# Editing a nanobody against ribosomal protein uL13

The target was large ribosomal subunit protein uL13 from the Microgenomates group.

Target sequence: MITKLSDIKHDKHTLDAKDVVLGRLATRAATLLVGKSKPYFTRHLDCGDFVTVSSAAGVKITGNKEAKKTYTRYSGYPGGLKKTTLKTLKASNPTKVIYNAISGMLPDNKLKKFWLARLKIEN

Starting nanobody, numbered sequentially along the chain: QVQLQESGGGLVQAGSSLRLACAATGSTSGIRLMGWYRQAPGKQRGMVAIIVNNIYIDYADSVKGRFTISRDNAKNTVYLQMNSLKPEDTATYYCHALVIYESGSTAEEYHYWGQGTQVTVSS

Predicted starting complex, target first:
Amino acid sequence: MITKLSDIKHDKHTLDAKDVVLGRLATRAATLLVGKSKPYFTRHLDCGDFVTVSSAAGVKITGNKEAKKTYTRYSGYPGGLKKTTLKTLKASNPTKVIYNAISGMLPDNKLKKFWLARLKIEN
Amino acid sequence: QVQLQESGGGLVQAGSSLRLACAATGSTSGIRLMGWYRQAPGKQRGMVAIIVNNIYIDYADSVKGRFTISRDNAKNTVYLQMNSLKPEDTATYYCHALVIYESGSTAEEYHYWGQGTQVTVSS
């Protein structure tokens, strides 16, 4: 079965970030933005969905090396181009933290700009 | 509806700089992506630079390090700073916007284009 452009439907999803680990949230959002879960998925057509992330300030940041202790600090974040502590960026701009995490999980191809255009992040 | 107005094109010598501007007017609240494309005679229109949600920026390989895209959200205006211009950069430059309008359970994507501005780089 060959997927036609007319078969593609761009659904809307809302993901609540409150009390959700950043990496888990980003993986789920990236899957939806790419459209990989669709039965008609094909990599050369834009099958992705709209994703709204709500409650951005409530996202949880964890990691193997984070140690959960106040004395261990990591600089940078997945897909980031500059070194800024993740804790500092989350406090000032949780929307950007989530956006960067999701962007870093998306393949670098010609469709990435359209996937990211369908991503909306709210507090 | 969104209307796009380009400015800043012209005739310059190789090695010179130009700055293009594109102002968006109309129903601009839904703009998710703005960018620049170019088309030389006998060629297909190709991406030059894009900015998505003021966070994600991408460039064509041929202009990396020479061109810089930026956006003034208060004026809904995108700029393309073009340095070290080459004769190969000669083209009509088009502003592009991707707009998403949401209505209840649906969302629709619209692409808007400016009329184009000519950039000519003499050797």

All structures and binding changes here were computed, not measured in the lab.

## 1. S29D

The binder's S29, in CDR1, had no steady target contact. With S29D, affinity was predicted to hold about steady. The aspartate found no partner either, so the parent stayed.

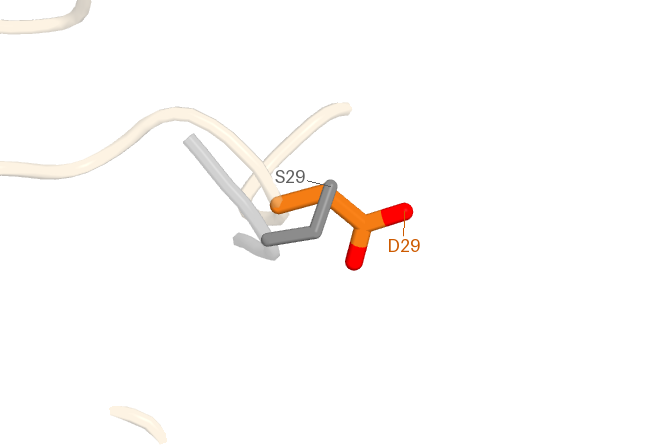
S29D has no target residue near enough to draw; close-ups show old side chains gray, new ones orange and target residues blue. Dashes in these pictures mark polar contacts in a single prediction; the description keeps to bonds found in a majority of the models.

## 2. N53S and S105Y

In CDR2, N53 lay against target Y99 and hydrogen-bonded to the target backbone at L116 and L119. In CDR3, S105 grazed target K12. Given both edits, the binder was expected to bind about the same, and neither was kept. S53 retained only the Y99 contact, while Y105 made a backbone-to-backbone hydrogen bond with K12, perhaps offsetting the loss.

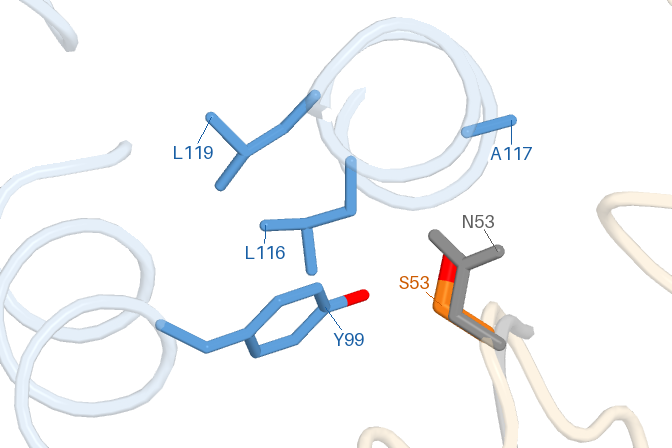
N53S with target Y99, L116, A117 and L119.

## 3. R32K and Y56N

CDR1's R32 rested on target A117 and hydrogen-bonded to its backbone, close to the like-charged target K120. CDR2's Y56 covered target K112 and L116. The predicted outcome was a large loss of affinity. This candidate could not be placed reliably on the target, so the blame could not be divided, though losing an aromatic ring plausibly contributed.

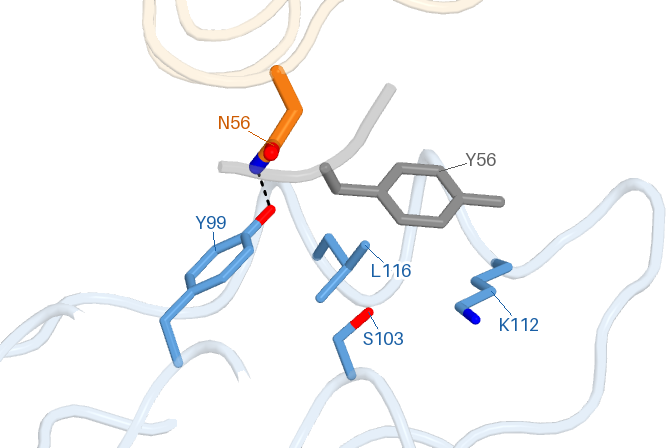
Y56N with target Y99, S103, K112 and L116.

## 4. S105I and T106S

Both CDR3 residues only brushed target K12. With these edits, predicted affinity stayed about level, and the parent stood. The replacements brushed K12 just as lightly, suggesting that these side chains mattered little.

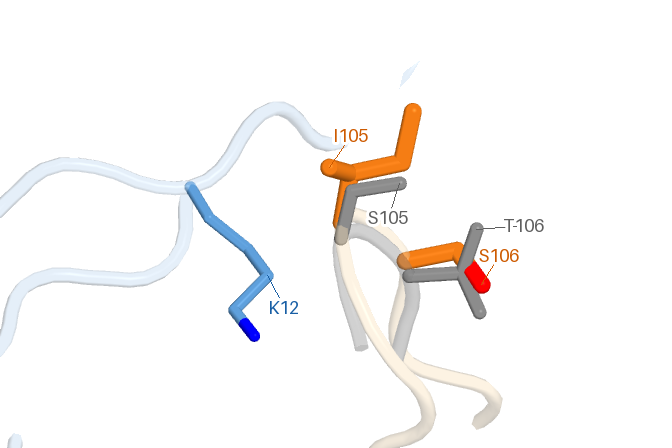
S105I and T106S with target K12.

## 5. S105R and E109D

S105 skimmed target K12, while CDR3's E109 leaned on target F50 and formed a salt bridge with target R118. Given this pair, the binder was expected to bind worse. R105 gained a backbone hydrogen bond with K12. D109 kept the salt bridge but lost F50 and sat near target D46, so a shorter reach and charge repulsion may have hurt.

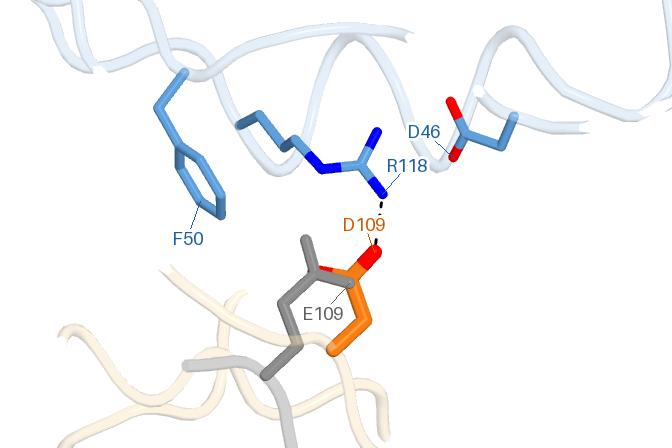
E109D with target D46, F50 and R118.

## 6. L98I and S105Y

CDR3's L98 sat against target F114, and S105 was at the fringe of target K12. The predicted outcome was a gain of affinity, making this the new parent. I98 still met F114, Y105 only grazed K12, and binder V52 lost touch with target K113. The contacts did not explain the gain, though isoleucine's branching may have fitted F114 better.

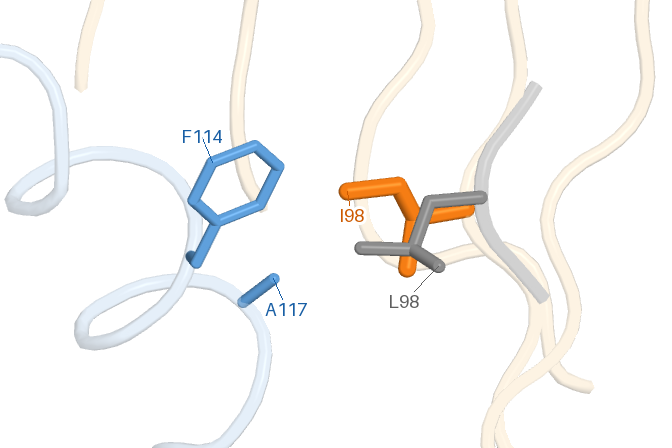
L98I with target F114 and A117.

## 7. G30S and I98L

CDR1's G30 had no lasting target contact, and I98 pressed on target F114. With these edits, affinity was predicted to fall. S30 remained out of contact, and the restored leucine only skimmed target F114 and A117. That supported isoleucine at 98, although G30S could also have affected the loop.

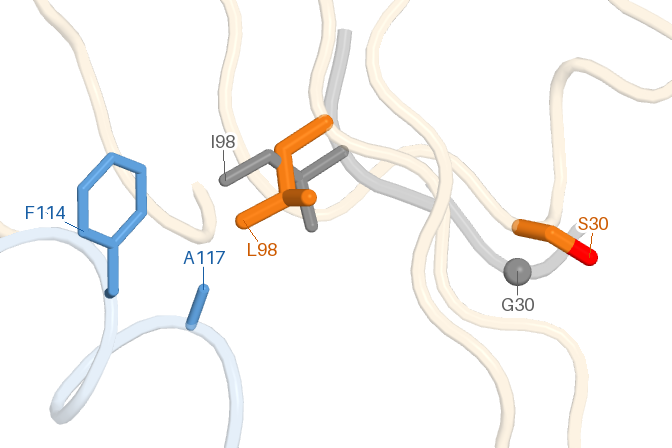
I98L and G30S with target F114 and A117.

## 8. R32K and Y105G

R32 lay on target A117 and bonded to its backbone, while Y105 brushed target K12. Given both edits, the binder was expected to bind worse. K32 still touched A117 but lost the hydrogen bond, and G105 still brushed K12. Arginine's longer reach may have mattered, though the glycine could also have loosened CDR3.

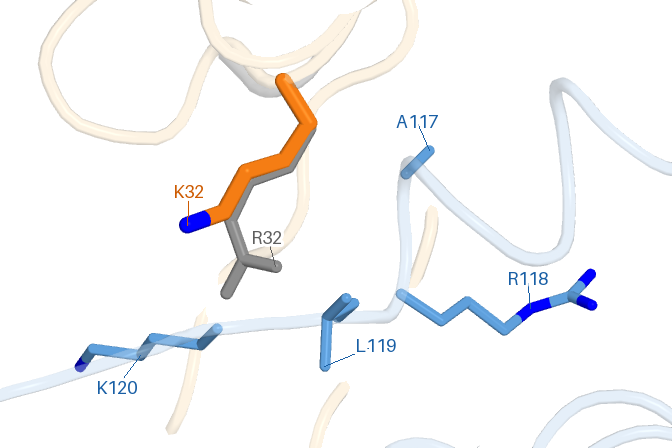
R32K with target A117, R118, L119 and K120.

## 9. E109P

E109 touched target F50 and paired with target R118. The predicted outcome for proline here was a large loss of affinity, with no dependable binding position. Proline restricts the backbone and lacks an amide hydrogen, so it probably distorted CDR3.

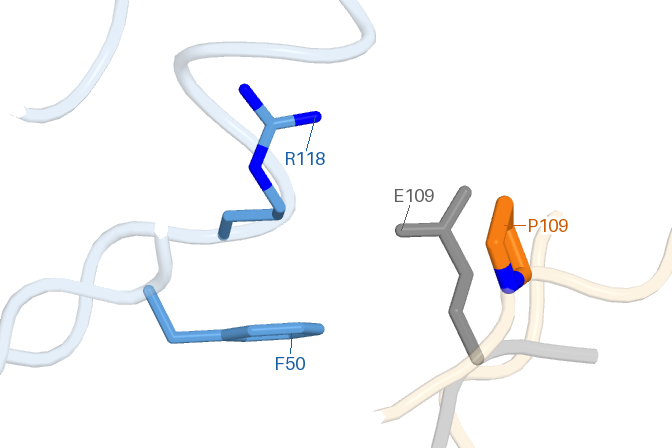
E109P with target F50 and R118.

## 10. I55V and S103I

CDR2's I55 rested on target Y99, and CDR3's S103 grazed target K12. With these edits, predicted affinity dropped. V55 still reached Y99, but binder Y56 lost the contact it had made with that ring in the parent, and I103 had no steady partner. Thinner packing around Y99 was one possible cause.

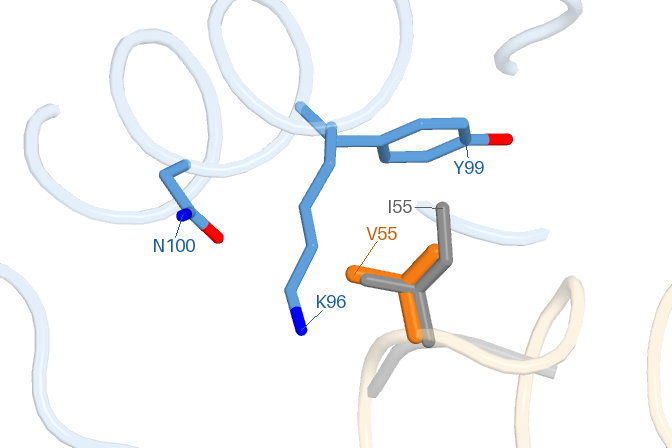
I55V with target K96, Y99 and N100.

## 11. E109M

The parent still had E109 against target F50 and salt-bridged to target R118. Given methionine, the binder was expected to bind better, and this candidate became the parent. M109 lay against target F114 and R118, while binder I100 lost its R118 contact. A long, flexible, nonpolar chain apparently suited this spot well enough to outweigh the lost salt bridge.

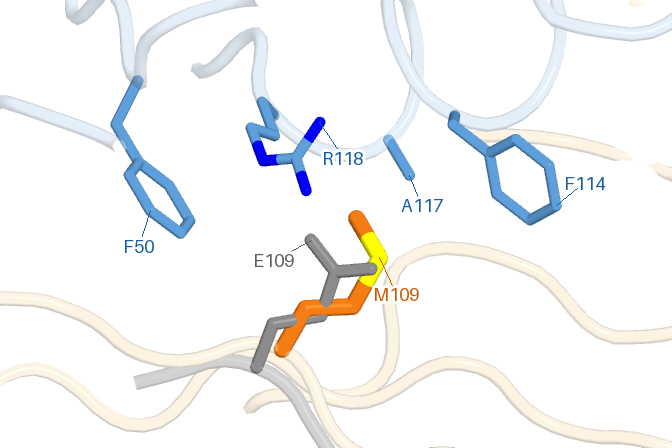
E109M with target F50, F114, A117 and R118.

## 12. I50M and H111Y

CDR2's I50 touched target K113, and CDR3's H111 touched target F114. The predicted outcome was a large loss of affinity. Both replacements kept those partners, binder Y37 gained a hydrogen bond to K113, and binder I100 regained target R118. These contacts offered no explanation, and neither edit could be singled out.

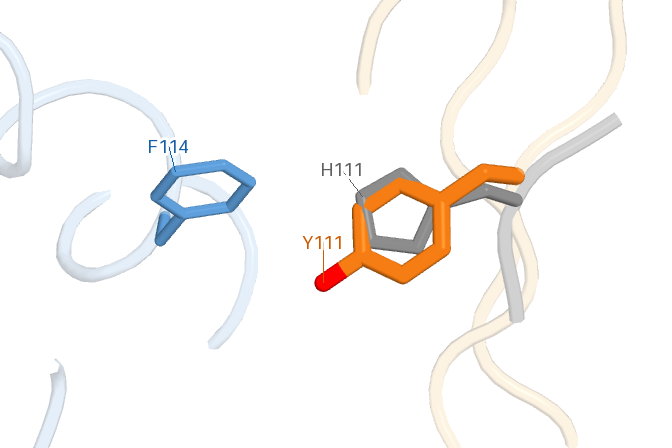
H111Y with target F114.

## 13. N53S and G104Q

N53 now lay against target Y99 and hydrogen-bonded to it, as well as to the target backbone at L116 and L119. CDR3's G104 made a backbone hydrogen bond to target K12. With both edits, affinity was predicted to rise, and they were carried forward.

S53 merely rested on Y99 and Q104 only grazed K12, but other binder residues took over the bonding: R32 to the L119 backbone, and the backbones of V52 and S103 to Y99 and K12, respectively. R32 also moved clear of target K120, while V52 left target A117. This rearrangement may explain the gain. N53S had brought no benefit in candidate 2, so it could not take the credit alone.

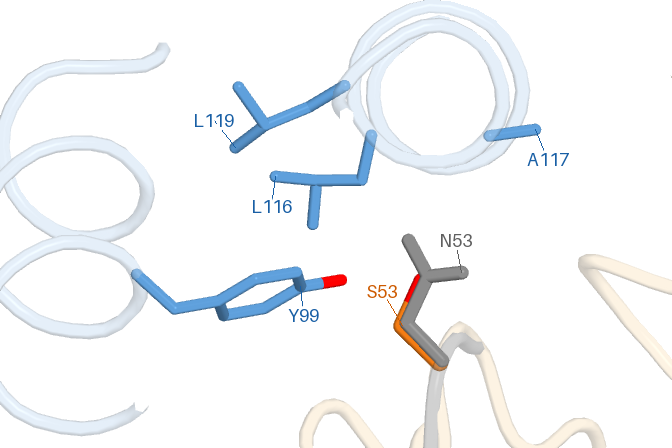
N53S with target Y99, L116, A117 and L119.

## 14. V52A

CDR2's V52 sat on target L116, and its backbone bonded to target Y99. Given alanine, the binder was expected to bind worse. A52 only skimmed Y99, and binder R32 lost its bond to target L119 and returned near target K120. Binder I98 and A107 picked up target A117 and K12, respectively, but valine's bulk seemed necessary to seat CDR2.

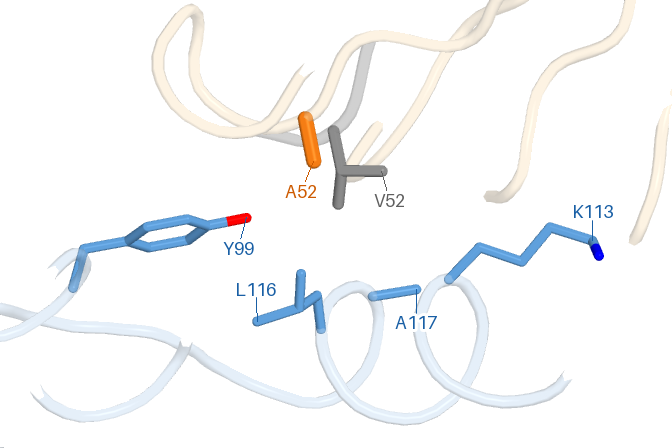
V52A with target Y99, K113, L116 and A117.

## 15. I50V

I50 leaned on target K113. The predicted outcome was essentially unchanged affinity, so the parent stayed. V50 kept that contact, and binder V52 gained target K113 and A117, while binder M109 lost target F114. The shifts may have cancelled out.

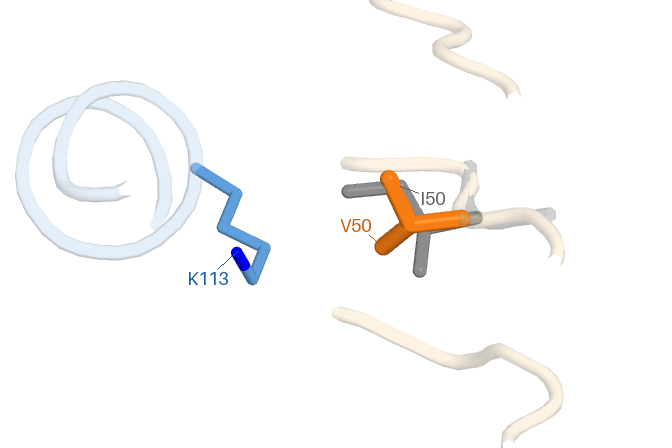
I50V with target K113.

## 16. Y56W

Y56 covered target Y99, K112 and L116. With tryptophan, affinity was predicted to hold about steady, and the edit was not kept. W56 added target K113 to those partners, but binder V52 lost its bond to Y99. Either aromatic ring seemed to serve here.

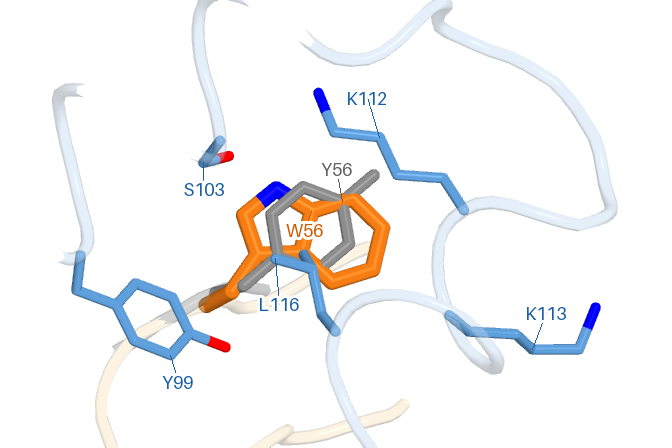
Y56W with target Y99, S103, K112, K113 and L116.

## 17. I50V and S103G

I50 touched target K113, and the backbone of S103 bonded to target K12. Given both edits, the binder was expected to bind much as before, leaving the parent in place. Both contacts survived, as might be expected for a backbone bond that needs no side chain. The shifts seen in candidate 15 recurred, and binder Y56 also reached K113.

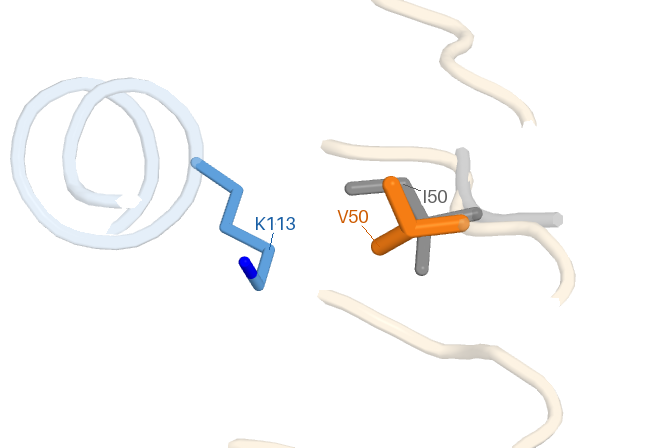
I50V with target K113.

## What this target wants from a binder

The best design was candidate 13, carrying N53S, L98I, G104Q, S105Y and E109M. It was predicted to bind far better than the start, with a confidently modelled interface.

Final sequence: QVQLQESGGGLVQAGSSLRLACAATGSTSGIRLMGWYRQAPGKQRGMVAIIVSNIYIDYADSVKGRFTISRDNAKNTVYLQMNSLKPEDTATYYCHAIVIYESQYTAEMYHYWGQGTQVTVSS

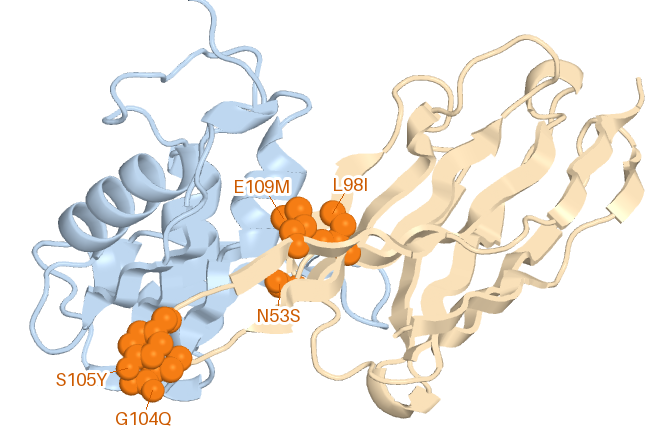
The final complex, with the target pale blue, the binder pale orange and side chains changed from the start as orange spheres.

The predictions favored nonpolar packing on the target's helical surface. Around target F114, that meant isoleucine at binder 98 and methionine at 109, alongside H111. Around target Y99 and L116, it meant V52, I55 and an aromatic ring at 56, with the small S53 beside them. Binder L33 and either isoleucine or valine at 50 met target K113, while binder I100 and A107 covered target F50.

Among polar contacts, the predictions favored arginine at binder 32, bonding to the target backbone at A117 and L119. Binder E102, never edited, formed salt bridges with target K12 and K120. Binder 103 reached K12 through its backbone, with serine or glycine.

The predictions argued against proline at binder 109 and alanine at 52. R32K, I50M, I55V, Y56N, I98L, S103I, E109D and H111Y also warrant caution, although each lost predicted affinity only in company with another edit. Extra contacts alone were no guarantee of better predicted binding.